# Tracing replacements in a minibinder against transcription factor CP2-like protein 1

The target was the Grh/CP2 DB domain of human transcription factor CP2-like protein 1.

Target sequence: RLPPLQYVLCAATSPAVKLHEETLTYLNQGQSYEIRLLENRKLGDFQDLNTKYVKSIIRVVFHDRRLQYTEHQQLEGWRWSRPGDRILDIDIPLSVGILDPRASPTQLNAVEFLWDPAKRASAFIQVHCISTEFTPRKHGGEKGVPFRVQIDTFKQNENGEYTEHLHSASCQIKVFKPKGADRKQKTDREKMEKRTAQEKEKYQPSYETTILTECSPWPDVAYQVNSAPSPSYNGSPN

Starting binder: DDEVVLRLNIGKYDVVVFKDGNEYEIHIDDPEDPEAEYVFYVNSLEELIEFLKEFREEVALEEQ

Folding the sequences together gives this model.
Amino acid sequence: RLPPLQYVLCAATSPAVKLHEETLTYLNQGQSYEIRLLENRKLGDFQDLNTKYVKSIIRVVFHDRRLQYTEHQQLEGWRWSRPGDRILDIDIPLSVGILDPRASPTQLNAVEFLWDPAKRASAFIQVHCISTEFTPRKHGGEKGVPFRVQIDTFKQNENGEYTEHLHSASCQIKVFKPKGADRKQKTDREKMEKRTAQEKEKYQPSYETTILTECSPWPDVAYQVNSAPSPSYNGSPN
Amino acid sequence: DDEVVLRLNIGKYDVVVFKDGNEYEIHIDDPEDPEAEYVFYVNSLEELIEFLKEFREEVALEEQ
């Protein structure tokens, strides 16, 4: 059974991921990437509301649940160390079919907009944090943390508010300084070329695009604000 | 733009270094552990040499 909506991030997946593991996609910091927003099936009941529009919220969040629990502190540290900078932006001039795009000053990692599922829509996004900014520097072992691009989509309730959940999906990414995603993709490809045909069977192919996979909607921001105090932020400028 | 200036192994780790202007981008991975993938940035050849020396010392301690 197809989900009602589908989101496609127009960036290739890594060929160096085991077959049964989630895909991993490398992005360059600050580069605009297209997310295609699609209606998978015509549910005539999409239009039983007073409007044909839906609201999508795109977030960049931590993949690691441990870091998710300290997200508020990590984002506050980012805001302090990089005043005026956002984690996630929408590239409005490139985007197509989106209405009323918003990027709240209090939610540096989220953008939202309206769109009509019956029509073509594309949101171009830019991710400005890199995966190594949220780990302490250590010699010999620290890896950059993966993030997720998550999209939660809502329709209007009886009061006209976009609060009735329709669909959520996400994918795993790592973010590099400019050119770093291309370099990582290249070294992954070279590593796979050296493997025997039997070894390659243990790995998934590299796809040219990343299809976001269904997930639970992201929790309420108010709930996260009430979390226990977090460890200190240790990010530094690049 | 993809100029590799150094390739070597330090212990079990594969190390590839790219140069981009004055910055060095250091990719380190363990071929036995796909999650052991690291990228580091340094801003001079002197920093690169010091980084590689420190990394080698840490790997040597790891191996005992």
């Amino acid at each position: 059974r197809l989900p009602p909506l589908q989101y496609v991030l127009c960036a290739a997946t890594s060929p160096a991921v085991k077959l049964h593991e989630e895909t991993l996609t490398y992005l360059n910091q600050g580069q605009s990437y297209e997310i295609r927003l699609l209606e998978n099936r015509k549910l005539g009941d999409f239009q039983d509301l007073n409007t044909k529009y839906v609201k999508s919220i795109i977030r960049v969040v931590f993949h690691d649940r441990r870091l998710q629990y300290t997200e508020h502190q990590q984002l506050e540290g980012w805001r302090w160390s990089r005043p005026g900078d956002r984690i996630l932006d929408i590239d409005i001039p490139l985007s197509v079919g989106i209405l009323d795009p918003r990027a709240s000053p209090t939610q540096l990692n989220a953008v939202e907009f309206l769109w009509d599922p019956a029509k073509r829509a594309s949101a171009f996004i830019q991710v400005h944090c890199i995966s190594t900014e949220f780990t302490p520097r250590k010699h010999g072992g620290e890896k950059g943390v993966p993030f997720r691009v998550q999209i939660d989509t809502f329709k209007q309730n009886e009061n006209g508010e976009y609060t009735e959940h329709l669909h959520s999906a996400s994918c795993q990414i790592k973010v590099f300084k400019p050119k770093g995603a291309d370099r990582k993709q290249k070294t992954d490809r070279e590593k796979m070329e050296k493997r025997t045909a039997q070894e390659k069977e243990k790995y998934q192919p590299s796809y040219e695009t990343t299809i976001l996979t269904e997930c639970s909607p992201w929790p309420d921001v108010a709930y996260q604000v009430n979390s226990a105090p977090s460890p200190s932020y240790n990010g530094s400028p690049n | 733009d993809d100029e590799v200036v150094l390739r070597l192994n330090i212990g079990k780790y594969d190390v590839v270094v790219f140069k981009d202007g004055n910055e060095y981008e250091i990719h380190i991975d363990d071929p036995e552990d796909p999650e052991a993938e690291y990228v580091f940035y340094v801003n001079s050849l002197e920093e690169l040499i010091e980084f590689l020396k420190e990394f080698r010392e840490e790997v040597a301690l790891e191996e005992q």

All structures and binding effects described here were predicted by computation, not measured in a laboratory.

## Design 1

Replacing the binder's Val4 with Lys, Tyr38 with Trp and Glu54 with Ser was predicted to be neutral. Neither version could be placed reliably on the target, so there were no contacts to compare. The starting binder remained the parent.

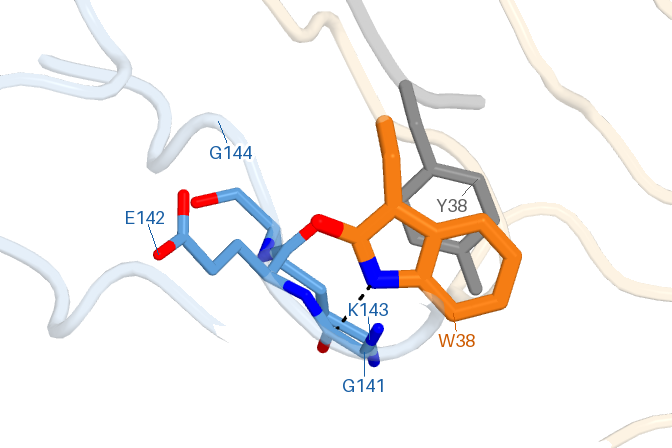
Tyr38 to Trp, with the old side chain gray, the new one orange and target Gly141 through Gly144 blue. Throughout, dashed lines are the polar contacts of just the one model drawn; the text goes by what most predictions agree on, which may be fewer bonds.

## Design 2

Val39 to Phe and Phe40 to Tyr gave a better predicted binder, which became the parent. A defined pose emerged, with the binder's fourth strand setting Phe39 against target Ser131, Thr132, Gly144 and Phe176, and Tyr40 against target Gly141 and Glu142. The larger side chain at 39 plausibly anchored the strand, but neither replacement was tested alone.

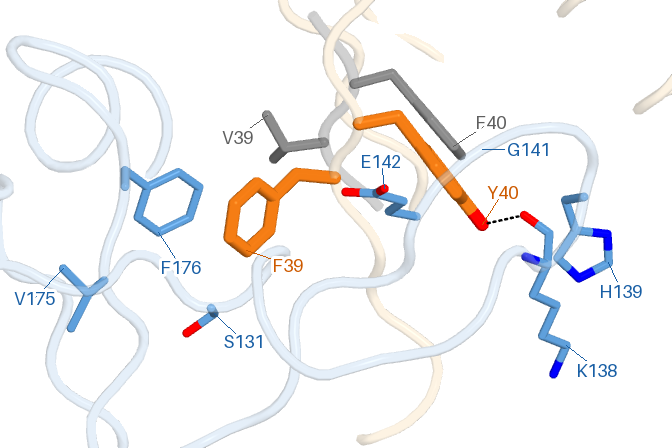
Val39 to Phe and Phe40 to Tyr, with target Ser131, Glu142 and Phe176.

## Design 3

Asp14 to Glu, Pro34 to Leu and Tyr38 to Trp were expected to make little difference, and were not kept. Loop position 34 traded target Lys18 for Lys191, Arg195 and Tyr203. Glu14 only grazed the target, and Trp38 lay against target Lys143 as tyrosine had.

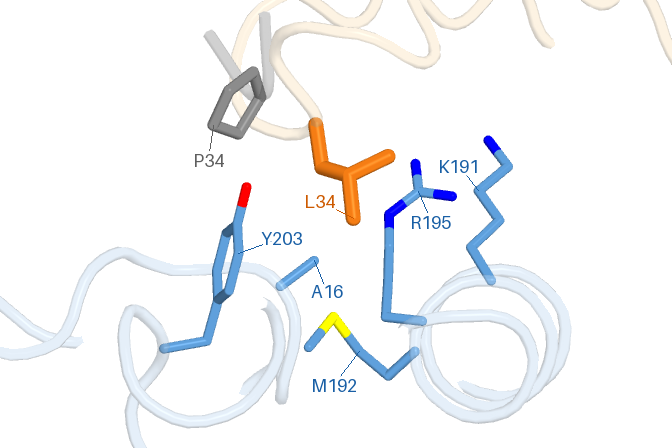
Pro34 to Leu, the old binder overlaid on the new pose, with target Lys191, Arg195 and Tyr203.

## Design 4

His27 to Phe, Pro31 to Trp and Glu37 to Gln were predicted to be strongly beneficial, and were carried forward together. On the third strand, Phe27 added target Phe176 to histidine's contacts with Arg183 and Lys184. Loop residue Trp31 spread across target Ala16, Lys191, Met192, Arg195 and Tyr203.

Gln37 gave up a salt bridge to target Lys184, but still hydrogen-bonded to target Tyr26 and no longer put negative charge beside target Asp188. Both added packing and reduced repulsion may have contributed.

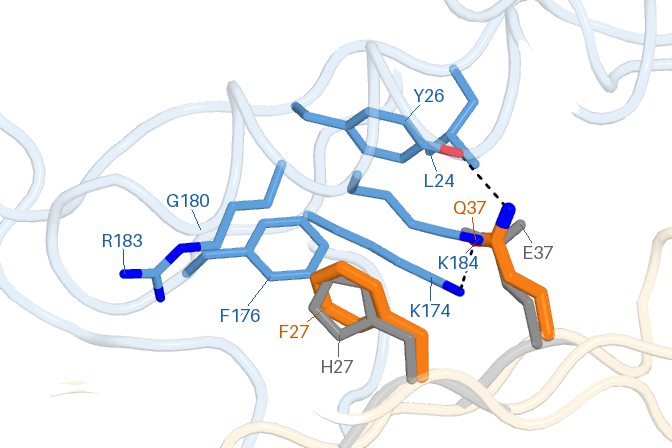
Glu37 to Gln and His27 to Phe, with target Tyr26, Phe176 and Lys184.

## Design 5

Pro34 to Tyr, Gln37 to Leu and Tyr40 to His were expected to hurt, so the parent stayed. Leucine could not make glutamine's side-chain hydrogen bonds to target Tyr26 and Lys174. That loss may have outweighed new bonds from Tyr34 to target Lys184 and Asp188, and from His40 to the target backbone.

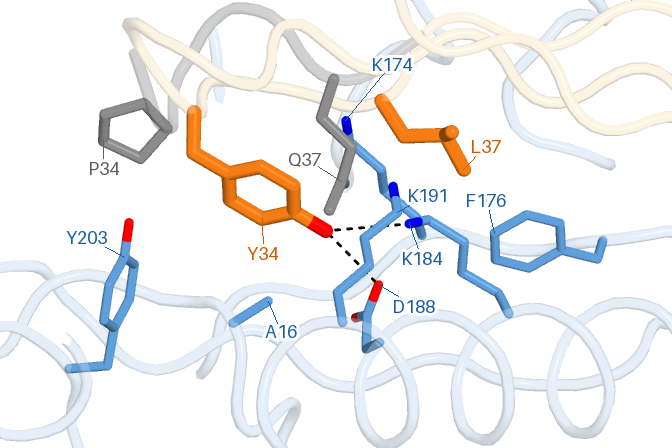
Gln37 to Leu and Pro34 to Tyr, with target Lys174, Lys184 and Asp188.

## Design 6

With Val16 to Ile and Pro34 to Leu, the design was a better predicted binder and became the parent. On the second strand, the larger Ile16 settled against target Thr187, while Leu34 contacted target Ala16, Lys191, Arg195 and Tyr203. Leu34 had also appeared in neutral design 3, so the gain may have depended on Ile16 or on the changed surroundings.

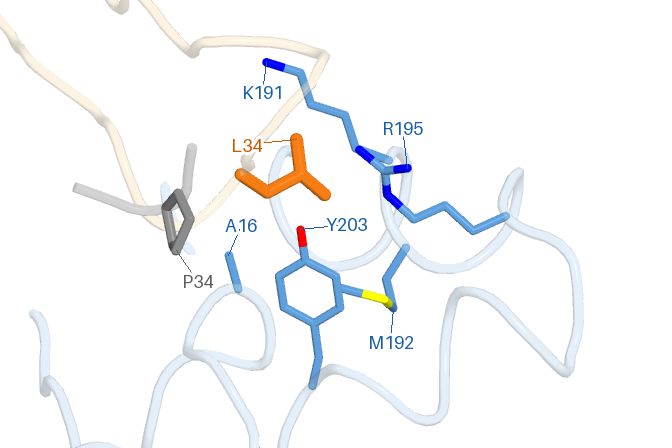
Pro34 to Leu, the old binder overlaid on the new pose, with target Ala16, Arg195 and Tyr203.

## Design 7

Asp33 to Phe and Phe51 to Asp were predicted to be slightly deleterious, and were dropped. Loop position 33 exchanged a salt bridge with target Lys18 for packing, perhaps a poor trade beside a charged residue. On the binder's helix, Asp51 stayed against target His139 and added hydrogen bonding.

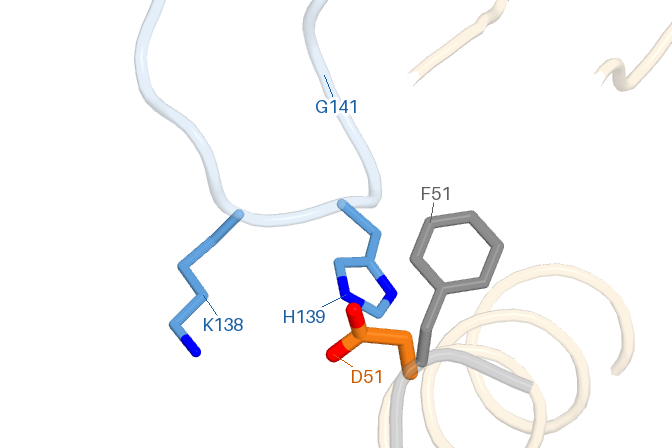
Phe51 to Asp, with target Lys138, His139 and Gly141.

## Design 8

Glu25 to Gln, Phe27 to Glu and Phe51 to Asp made a far poorer predicted binder than the parent. Gln25 reduced a salt bridge with target Arg183 to a hydrogen bond, and Glu27 lost the ring's packing against target Phe176 and Arg183. Asp51 still touched target His139 and had accompanied only a slight decline before, which pointed toward the third-strand replacements.

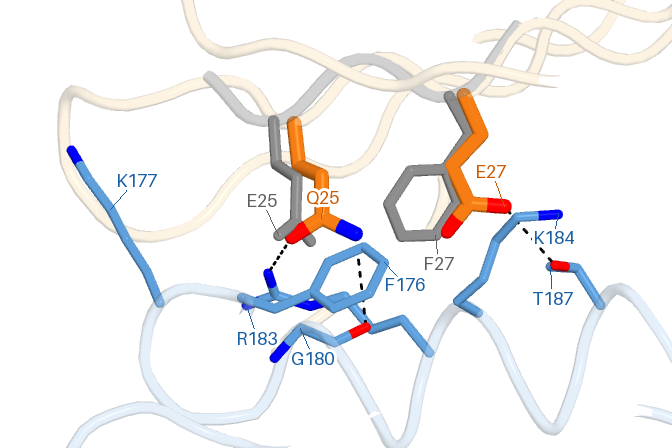
Phe27 to Glu and Glu25 to Gln, with target Phe176, Arg183 and Thr187.

## Design 9

Together, Glu3 to Gly, Phe27 to Gln and Glu58 to Gln were expected to hurt, and none was kept. Gly3 lost the salt bridge to target Arg183, Gln27 lost contact with target Phe176 and Arg183, and Gln58 no longer hydrogen-bonded to target His139. Any of these losses could have mattered.

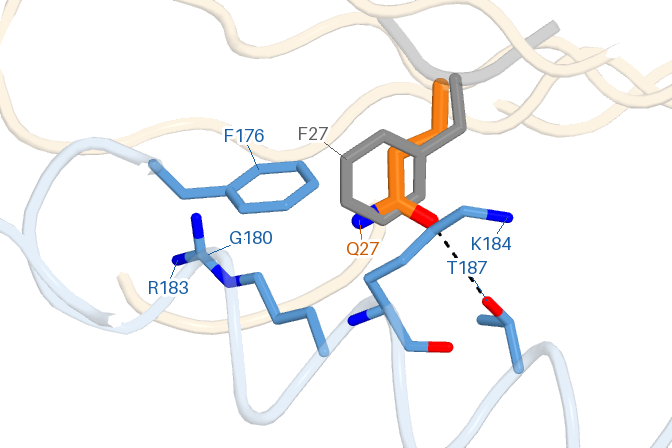
Phe27 to Gln, with target Phe176, Lys184 and Thr187.

## Design 10

Tyr40 to Lys with Glu58 to Ser was predicted to be deleterious, leaving the parent in place. Lys40 brought positive charge near target Arg137 and gave up packing against target Glu142 and Lys143. Ser58 preserved the contacts with target His139, making lysine the likelier cause.

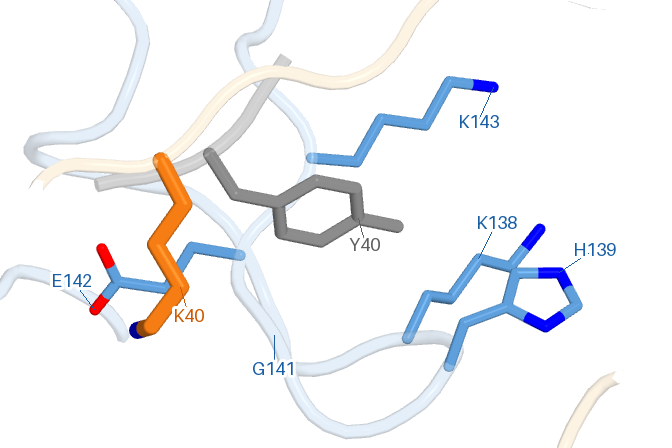
Tyr40 to Lys, with target Gly141, Glu142 and Lys143.

## Design 11

Glu3 to Tyr, Gln37 to Phe and Phe51 to Thr were expected to hurt severely, and were discarded. No reliable pose remained, so contacts could not explain the result. Chemically, the new rings could not reproduce Glu3's salt bridge to target Arg183 or Gln37's hydrogen bond to target Tyr26.

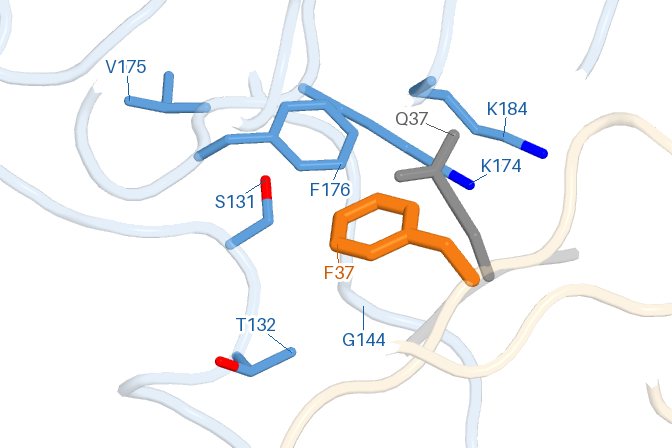
Gln37 to Phe, the old binder overlaid on the new pose, with target Lys174, Phe176 and Lys184.

## Design 12

Gln37 to His, Phe51 to Ser and Phe55 to Leu were predicted to be neutral, and the parent stood. His37 hydrogen-bonded to target Tyr26 and Lys174, suggesting that a polar ring could stand in for glutamine. Ser51 still met target His139, which Phe55 had only brushed.

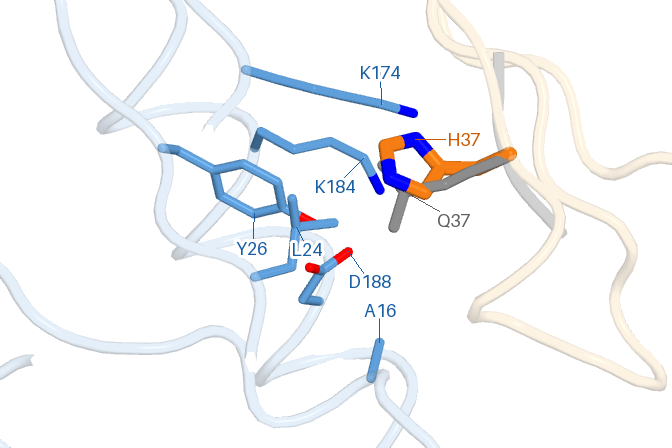
Gln37 to His, with target Tyr26, Lys174 and Lys184.

## Design 13

Phe27 to Gln, Glu35 to Ser and Phe51 to Ser were expected neither to help nor to hurt, and were not adopted. Both serines made only glancing contact. Gln27 lost target Phe176 but hydrogen-bonded to target Thr187, as in design 9. The ring therefore seemed dispensable here, and that earlier decline may have owed more to positions 3 and 58.

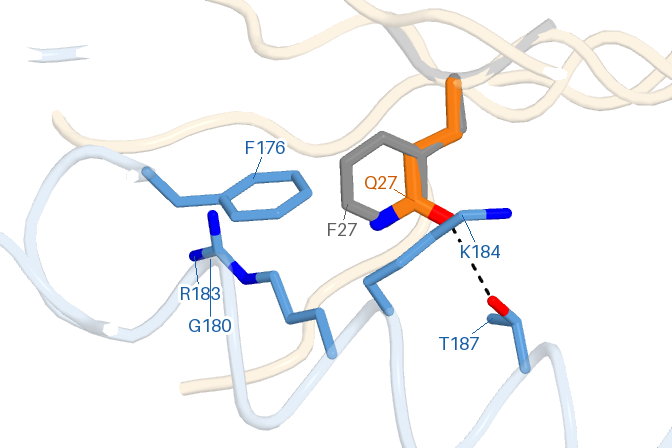
Phe27 to Gln, with target Phe176, Arg183 and Thr187.

## Design 14

For Tyr38 to Trp and Phe51 to Ser, the prediction was neutral and the parent unchanged. Either ring at 38 rested on target Lys143. Ser51 lost contact with target His139, suggesting that this packing contributed little.

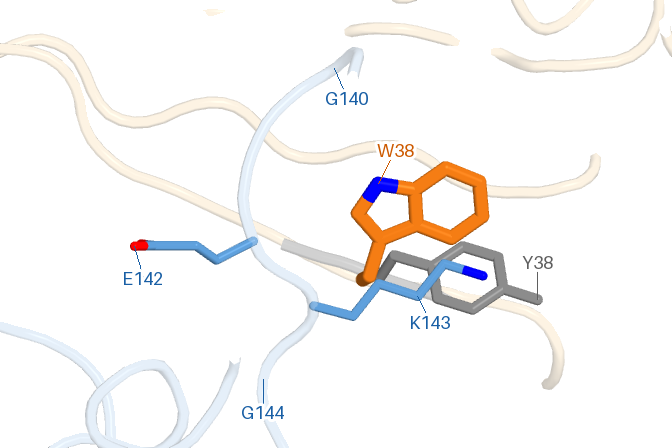
Tyr38 to Trp, with target Glu142, Lys143 and Gly144.

## Design 15

Phe27 to Trp, Trp31 to Asp and Phe39 to Asn were predicted to be strongly deleterious, and were dropped. Asn39 kept the backbone hydrogen bond to target Gly144 but no longer covered target Ser131 and Thr132, while Asp31 lost packing against target Lys191. Trp27 retained its predecessor's contacts, so the loss of nonpolar surface at 31 and 39 was a plausible cause.

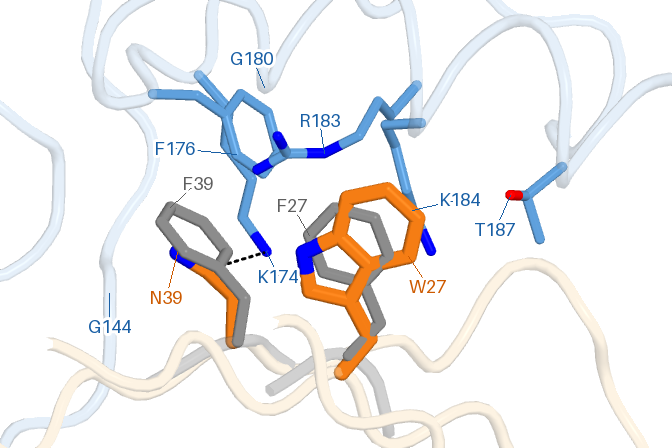
Phe39 to Asn and Phe27 to Trp, with target Gly144, Lys174 and Phe176.

## Design 16

Trp31 to Met, Tyr38 to Trp and Glu54 to Ala were expected to help, giving a new parent. Their own contacts did not explain why: they touched target Lys191, Lys143 and His139, respectively, as before, and Ala54 even lost a hydrogen bond. Elsewhere, binder Tyr41 gained a backbone hydrogen bond with target Glu142, possibly seating the fourth strand better.

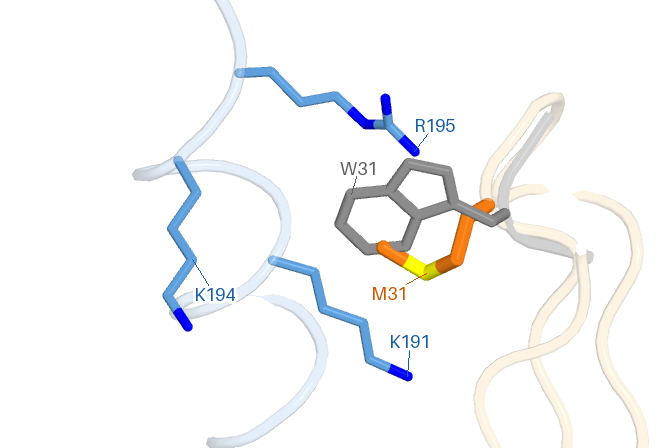
Trp31 to Met, with target Lys191, Lys194 and Arg195.

## Design 17

Asp1 to Tyr and Leu34 to Phe produced a far poorer predicted binder, which was discarded. It could not be placed reliably, leaving the cause uncertain. Tyrosine removed the charge that had paired with target Lys186, and phenylalanine may have fitted poorly in leucine's place beside target Ala16 and Tyr203.

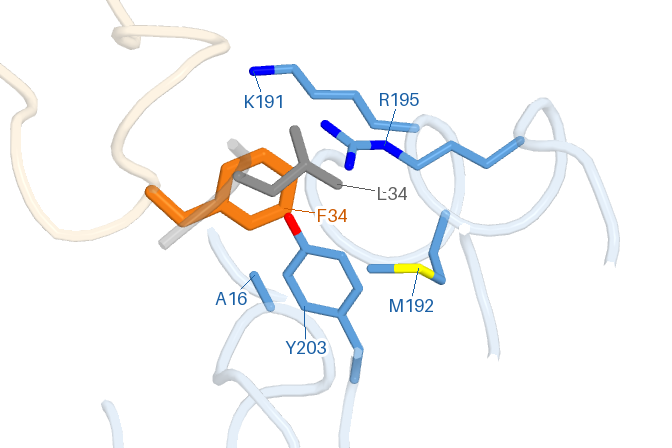
Leu34 to Phe, the old binder overlaid on the new pose, with target Ala16, Lys191 and Tyr203.

## Design 18

Glu35 to Ser and Gln37 to Asn were predicted to be probably deleterious, and were not kept. Asn37 lacked glutamine's side-chain hydrogen bonds to target Tyr26 and Lys174, perhaps because it was too short. Ser35 loosened contact with target Ala16 and Lys18, although design 13 had tolerated that.

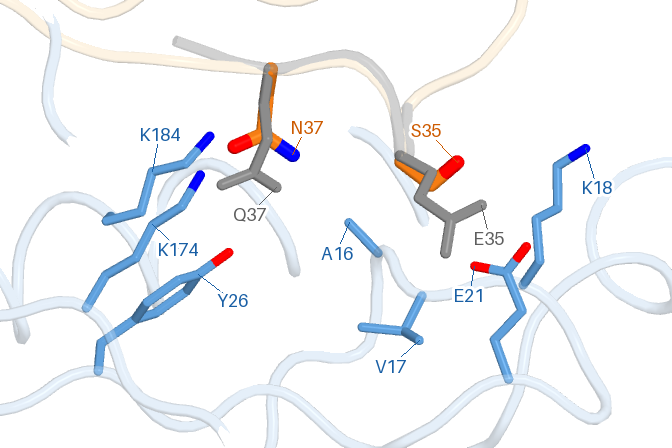
Gln37 to Asn and Glu35 to Ser, with target Ala16, Lys18, Tyr26 and Lys174.

## What the target wants from a binder

Design 16 was the best overall, a far better predicted binder than the start, with a confidently modelled interface. It carried Ile16, Phe27, Met31, Leu34, Gln37, Trp38, Phe39, Tyr40 and Ala54.

Final sequence: DDEVVLRLNIGKYDVIVFKDGNEYEIFIDDMEDLEAQWFYYVNSLEELIEFLKAFREEVALEEQ

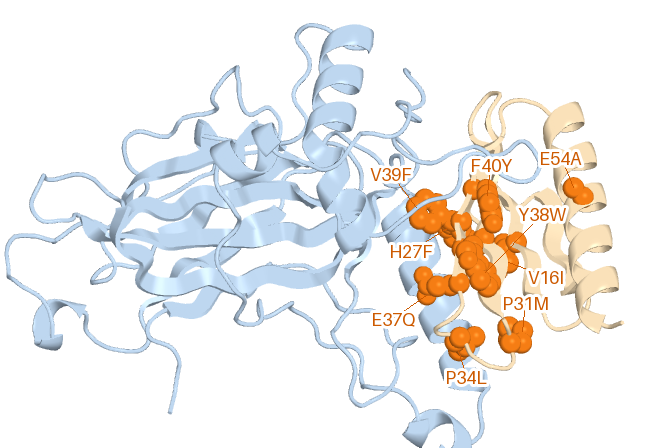
The final complex, with the target pale blue, the binder pale orange and side chains differing from the start as orange spheres.

Because replacements came in groups, single-position preferences remain inferences. The predictions favored a fourth strand with aromatic residues at 39, against target Ser131 and Phe176, and at 40, along target Glu142 and Lys143. At 37 they favored glutamine or histidine, able to hydrogen-bond to target Tyr26 without repelling target Asp188.

They also favored nonpolar side chains at binder positions 16, 27, 31 and 34 along the target's helix and adjoining loop, although glutamine could serve at 27. Acidic residues at 1, 3, 25 and 33 complemented the target's lysines and arginines, while positions 38 and 51 were more forgiving.

Designs fared worse in the predictions when they removed those acids, put leucine, phenylalanine or probably asparagine at 37, placed lysine at 40 near target Arg137, or made both 31 and 39 small and polar.